The target was a bacterial CdiA-CT RNase A domain-containing protein from Moraxellaceae, possibly a single domain of it. Its site combined a helix rich in basic side chains, a partly nonpolar helical patch, and a stretch of loop leading into a strand.

Target sequence: MWVHNADCCGVDQKLIDNLSKPLSKSTKDHIIKRHDYNEIRQQIDTIMNKTGKSKQDAFNMLNLSNRTFFNKNWDQNTIVKATEYAKQDAIGKNVTSGNHTVVYRGEKITINISNDRKVSTAYGHYKYNINDF

Starting minibinder, 81 residues: QLPLSPEEERYYQERFGDRLLDAYLRGLDIRSLRRSLSRAYRRAAADDDDEDDAEYYREMLRYLERYSDRSLEELIEEFFQ

At the outset, the binder's first helix placed Asp18 against target Lys33, Arg19 in a salt bridge with target Asp29, and Leu25 against target Thr46 and Ile47. From its third helix, Asp52 paired with target Lys118, Asp53 hydrogen-bonded to target Ser24 through Ser26, and Tyr56 rested on target Ser26.

All structures and outcomes here were inferred from computed models, and none was measured. Each design made swaps in the parent sequence, meaning the best binder up to that point.

## Design 1: Glu14Tyr and Asp22Lys

With Glu14Tyr and Asp22Lys present, the binder's predicted hold on the target loosened. In the parent, these first-helix acids had grazed target His30 and Lys33, respectively; the variant could not be placed reliably. Removing negative charge and adding a lysine beside a basic surface may have been unfavorable.

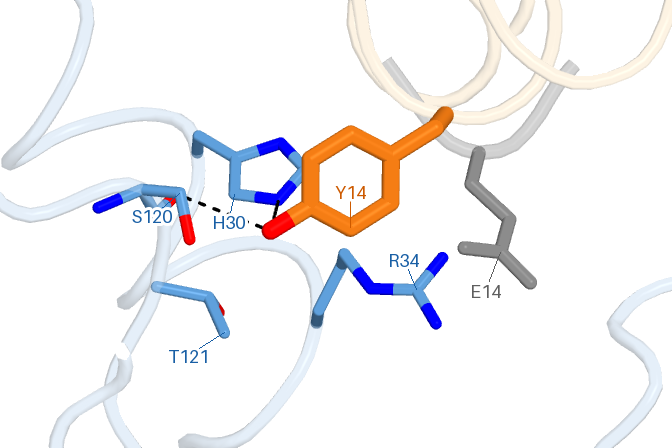
Glu14Tyr near target His30, Arg34 and Ser120, with the old side chain gray, the new one orange and target residues blue. Throughout, dashed lines are the polar contacts of just the one model drawn; some don't hold up in repeat predictions, and the text doesn't count them.

## Design 2: Leu25Trp and Ile76Leu

Against the parent sequence, Leu25Trp with Ile76Leu was predicted to bind about equally well, and was not kept. The tryptophan retained target Thr46 but traded Ile47 for Gln42 and Gln43, while Leu76, on the binder's fourth helix, settled against target Met61. Binder Glu7 gained hydrogen bonding to target Asn115, but the salt bridges to target Asp29 and Lys118 disappeared, perhaps cancelling the gains.

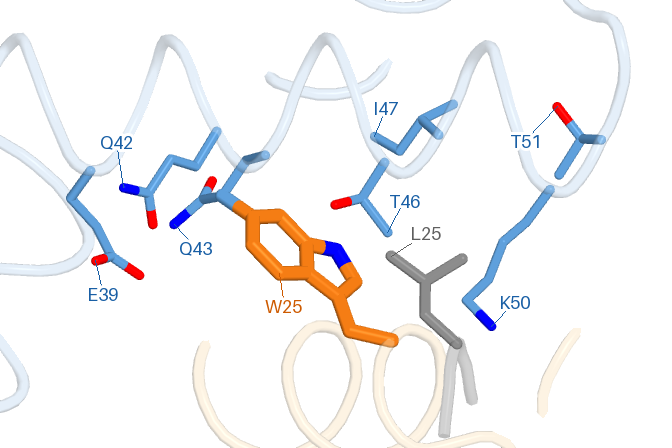
Leu25Trp near target Gln42, Gln43, Thr46 and Ile47.

## Design 3: Arg19Tyr and Leu25Tyr

Introduced into the parent sequence, Arg19Tyr and Leu25Tyr produced a loss in predicted binding. No dependable pose emerged. Tyrosine could not reproduce the arginine's salt bridge with target Asp29, and at binder position 25 it brought a hydroxyl to a place where leucine had covered target Thr46 and Ile47. Either change could have been responsible.

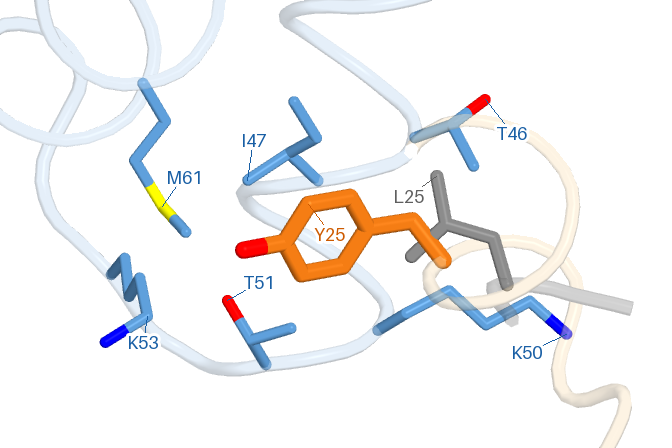
Leu25Tyr near target Thr46, Ile47, Lys50 and Thr51.

## Design 4: Asp18Gln and Leu25Glu

In the model, Asp18Gln and Leu25Glu appeared to leave the binder worse at binding the target. Its placement became uncertain. Glutamine removed a negative charge beside target Lys33, while glutamate added one where leucine had met target Thr46 and Ile47. Burying a carboxylate without a partner is costly, which may have contributed.

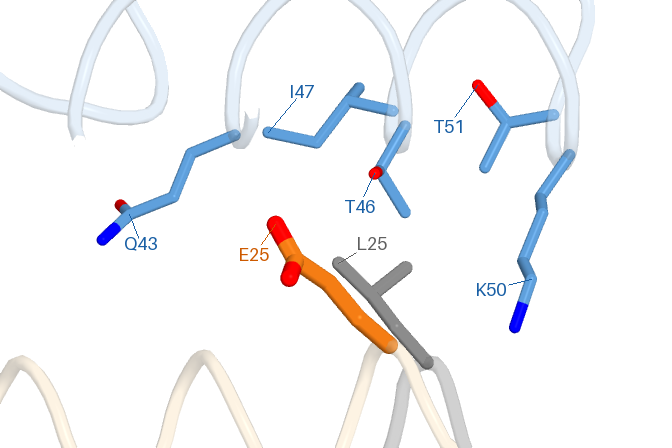
Leu25Glu near target Gln43, Thr46 and Ile47.

## Design 5: Glu14Gln and Leu21Tyr

With Glu14Gln and Leu21Tyr in place, the predicted grip stayed about the same, and the parent was retained. Glutamine skimmed target His30 as glutamate had. Tyrosine lay against target Ile47, Met61 and Leu62, a patch the leucine had hardly reached. Binder Glu7 also engaged target Ser114 and Asn115, but the salt bridge to target Asp29 was lost, and the added contact brought no net benefit.

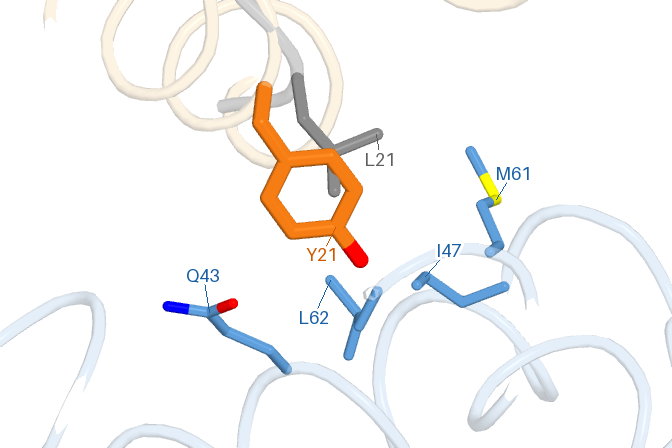
Leu21Tyr near target Ile47, Met61 and Leu62.

## Design 6: Glu14Thr and Leu25Tyr

Compared with the parent sequence, Glu14Thr with Leu25Tyr was computed to bind worse. The glutamate's light touch on target His30 and the leucine's packing against target Thr46 and Ile47 gave way to an unresolved pose. This second setback suggested that tyrosine suited binder position 25 poorly, although it had a companion swap both times.

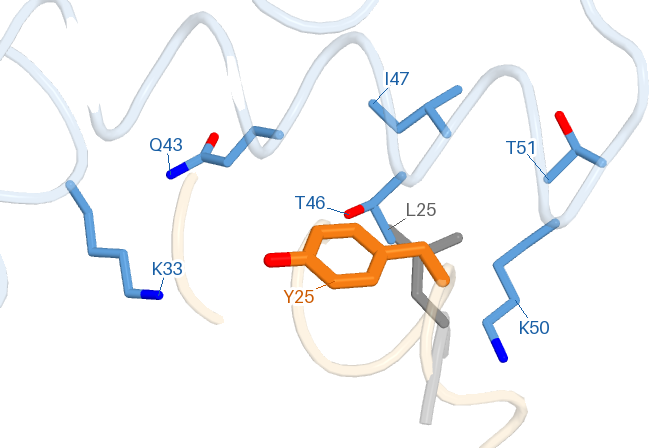
Leu25Tyr near target Gln43, Thr46, Ile47 and Lys50.

## Design 7: Arg15Pro and Ile76Arg

Arg15Pro and Ile76Arg brought a drop in predicted binding. Binder Arg15 had lacked a steady partner, Ile76 had only brushed target Met61, and the variant had no trustworthy pose, so contacts explained little. Proline may have disrupted the first helix, or arginine may have fitted badly into a nonpolar position.

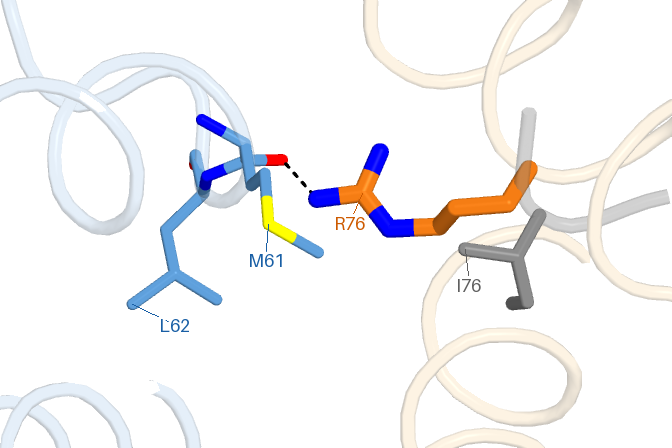
Ile76Arg near target Met61 and Leu62.

## Design 8: Asp18Tyr and Ile76Phe

As modelled, Asp18Tyr and Ile76Phe left the binder no better or worse, and neither was carried forward. Tyrosine kept the aspartate's contact with target Lys33 and added His30, whereas phenylalanine lost the faint contact with target Met61. Binder Glu14 gained a salt bridge to target Arg34 and binder Leu21 met target Leu62, but binder Leu25 left target Thr46. Contact seemed merely to have been redistributed.

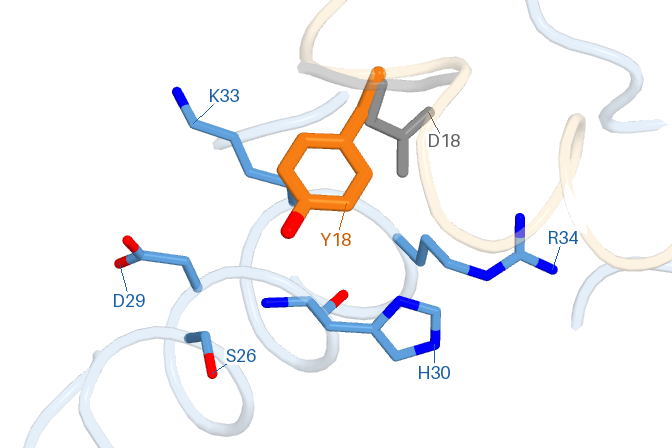
Asp18Tyr near target His30, Lys33 and Arg34.

## Design 9: Glu14Asp and Arg15Lys

With Glu14Asp and Arg15Lys present, the expected hold was essentially unchanged, so the parent stood. Aspartate still only grazed target His30, and lysine, like arginine, found no lasting partner, though binder Asp18 came to rest on target Arg34. Both swaps preserved charge, which probably helped make them tolerable.

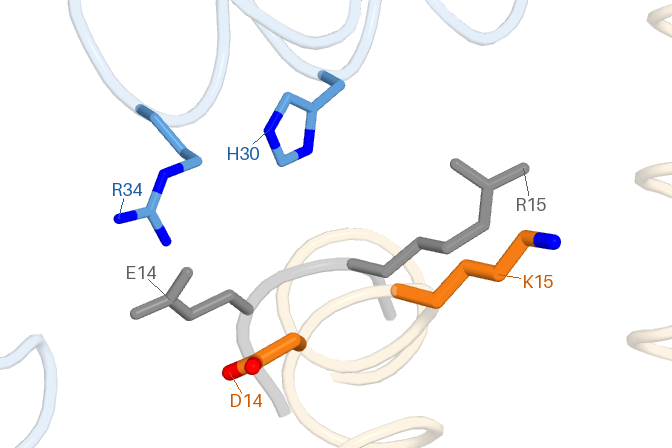
Glu14Asp and Arg15Lys near target His30 and Arg34.

## Design 10: Arg19Asp and Asp22Lys

Relative to the parent sequence, Arg19Asp with Asp22Lys was predicted to bind worse. The model found no convincing arrangement. In the parent's pose, these reversals would have set an acid against target Asp29, formerly a salt-bridge partner, and a base near target Lys33. Repulsion was a plausible cause.

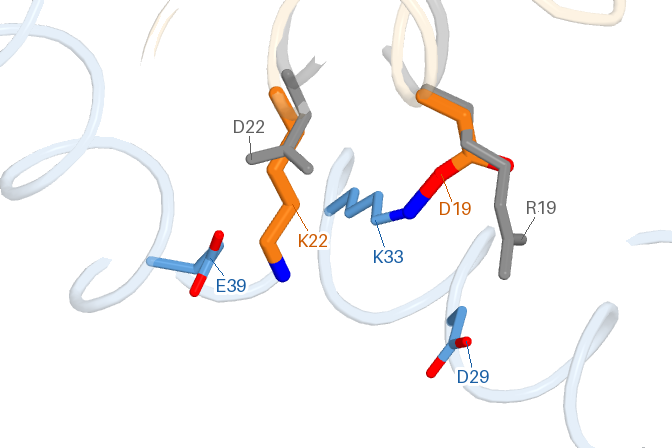
Asp22Lys and Arg19Asp near target Asp29, Lys33 and Glu39.

## Design 11: Tyr56Gln and Phe80Tyr

Introduced into the parent sequence, Tyr56Gln and Phe80Tyr produced a large gain in predicted binding, and both were kept. Glutamine hydrogen-bonded to target Ser26, on which the old ring had simply leaned. Near the binder's C-terminus, Phe80 had scarcely reached target Met61, whereas the new tyrosine lay against target Arg34 and Leu62. An aromatic ring with a polar tip may have suited that mixed surface.

The pose also shifted. Binder Glu7 hydrogen-bonded to target Asn115 and binder Tyr11 met target Lys118, although binder Glu8 approached the like-charged target Asp116. The salt bridge to target Asp29 and binder Asp53's contacts with target Lys25 were lost. Neither swap could be credited alone.

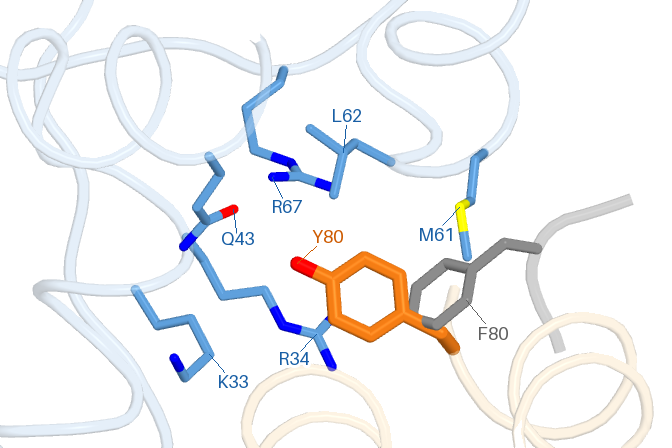
Phe80Tyr near target Arg34, Met61 and Leu62, with the old binder laid onto the new pose.

## Design 12: Glu14Trp and Leu25Ser

In the model, Glu14Trp and Leu25Ser appeared to leave the binder far worse at binding than its new parent. There, the backbone of binder Glu14 had hydrogen-bonded to target Arg34, and binder Leu25 had covered target Gln43, Thr46 and Ile47. The variant had no reliable placement. Serine was probably too small and polar to replace leucine, and tryptophan may have crowded the interface.

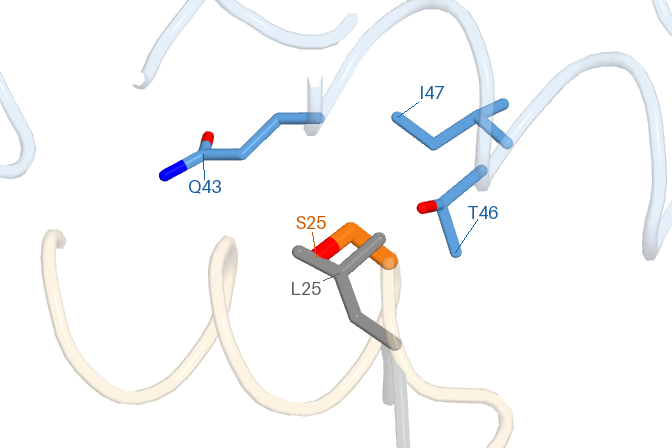
Leu25Ser near target Gln43, Thr46 and Ile47.

## Design 13: Asp50Glu and Glu78Arg

With Asp50Glu and Glu78Arg present, the predicted hold tightened, and this design became the parent sequence. Neither binder position, 50 in a loop or 78 in the fourth helix, touched the target consistently before or after. Contacts did not explain the gain; an effect on the binder's own fold or charge was possible.

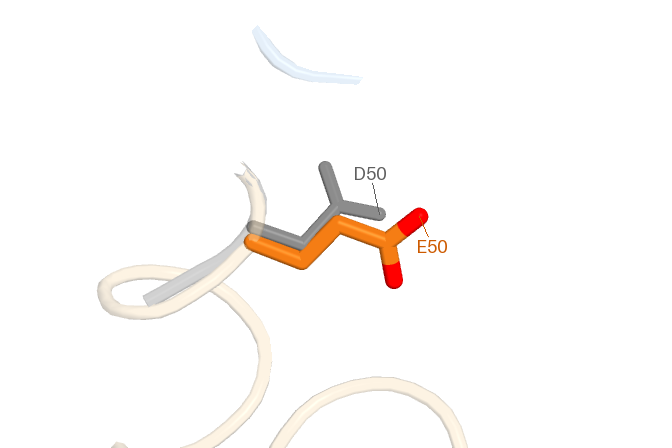
Asp50Glu, with no target residue close enough to be drawn.

## Design 14: Tyr11Leu and Glu14Thr

Set against that parent, Tyr11Leu with Glu14Thr was computed to bind far worse. The tyrosine had rested on target Ser120 and the glutamate's backbone had bonded to target Arg34, but neither replacement kept a steady contact. Binder Glu7 also let go of target Ser114 and Asn115. New contacts with target Lys33 and Asn63 apparently could not make up for releasing the early part of the first helix.

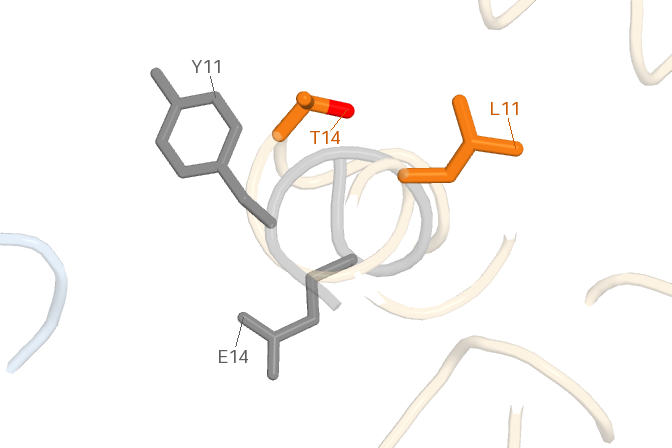
Tyr11Leu and Glu14Thr, with the old binder laid onto the new pose and no target residue near enough to be drawn.

## Design 15: Tyr24Trp and Tyr57His

Added to the parent sequence, Tyr24Trp and Tyr57His improved predicted binding and were carried forward. On the first helix, tryptophan preserved the tyrosine's packing against target Thr51 and Met61 and extended it to Lys50, to which its backbone also hydrogen-bonded. Binder position 57 had no steady contact either way, making the broader ring the likelier, though unproven, cause.

Elsewhere, binder Asp22 met target Lys33 and binder Asp53 regained target Lys25. Binder Asp18 lost its packing on target His30, Gln56 its hydrogen bond to target Ser26, and Glu73 its salt bridge to target Lys53.

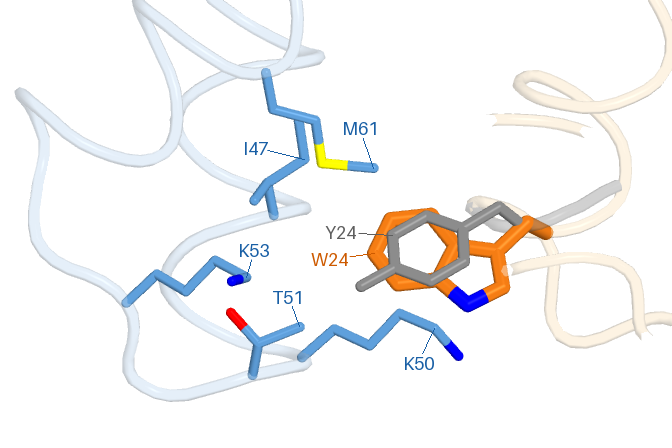
Tyr24Trp near target Lys50, Thr51 and Met61.

## Design 16: Leu21Ser and Leu25Glu

As modelled, Leu21Ser and Leu25Glu left the binder far worse at binding than its parent. Binder Leu21 had lightly touched target Gln43, Met61 and Leu62, while binder Leu25 had sat against target Gln43, Thr46 and Ile47. No credible pose remained, probably because the polar replacements removed much of the helix's nonpolar face.

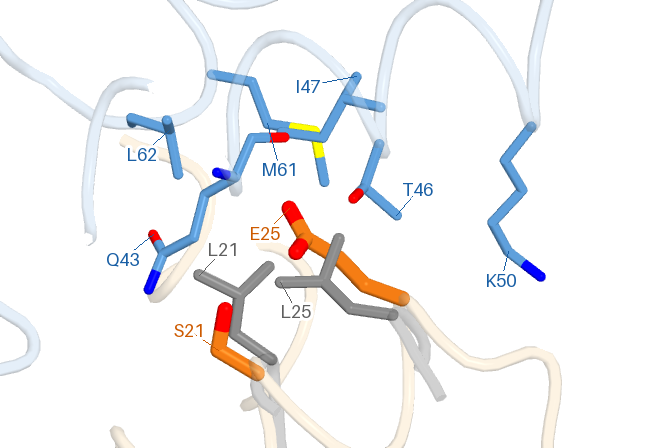
Leu25Glu and Leu21Ser near target Gln43, Thr46, Ile47, Met61 and Leu62, with the variant laid onto the earlier design's pose.

## What the predictions favored

The best sequence was design 15, predicted to bind far better than the start, with a confidently modelled interface. It carried Tyr24Trp, Asp50Glu, Tyr56Gln, Tyr57His, Glu78Arg and Phe80Tyr.

Final sequence: QLPLSPEEERYYQERFGDRLLDAWLRGLDIRSLRRSLSRAYRRAAADDDEEDDAEQHREMLRYLERYSDRSLEELIERFYQ

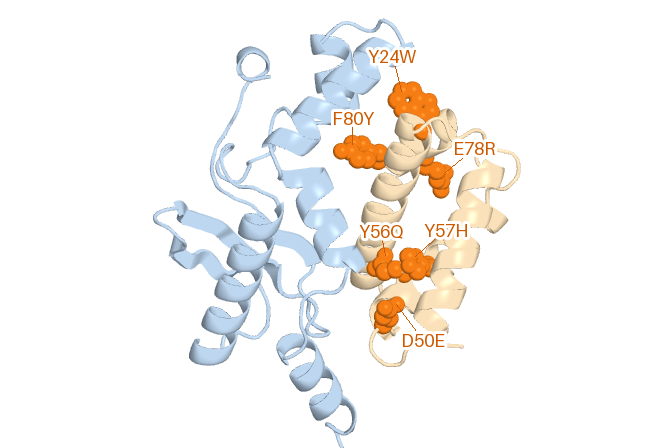
The final complex, with the target pale blue, the binder pale orange and side chains that differ from the start as orange spheres.

The predictions favored a first helix whose chemistry changed along its length to match the target. At one end, binder Glu7 hydrogen-bonded to target Asn115, and the ring of binder Tyr11 lay on target Lys118 and Ser120. In the middle, binder Arg15 bonded to target Thr27 and Ser120, the backbone of binder Glu14 held target Arg34, and the binder's acidic Asp18 and Asp22 paired with target Arg34 and Lys33. At the other end, the binder's hydrophobic Trp24 and Leu25 covered the patch around target Ile47, Thr51 and Met61.

Beyond that helix, the models favored polar binder residues, Asp53 and Gln56, beside target Ser26, and a tyrosine at binder position 80 against target Arg34 and Leu62. Although paired swaps left individual effects uncertain, the predictions argued against serine, glutamate or tyrosine at binder position 25, charge reversals at 19 and 22, proline within the first helix, and giving up Tyr11 and Glu14 together.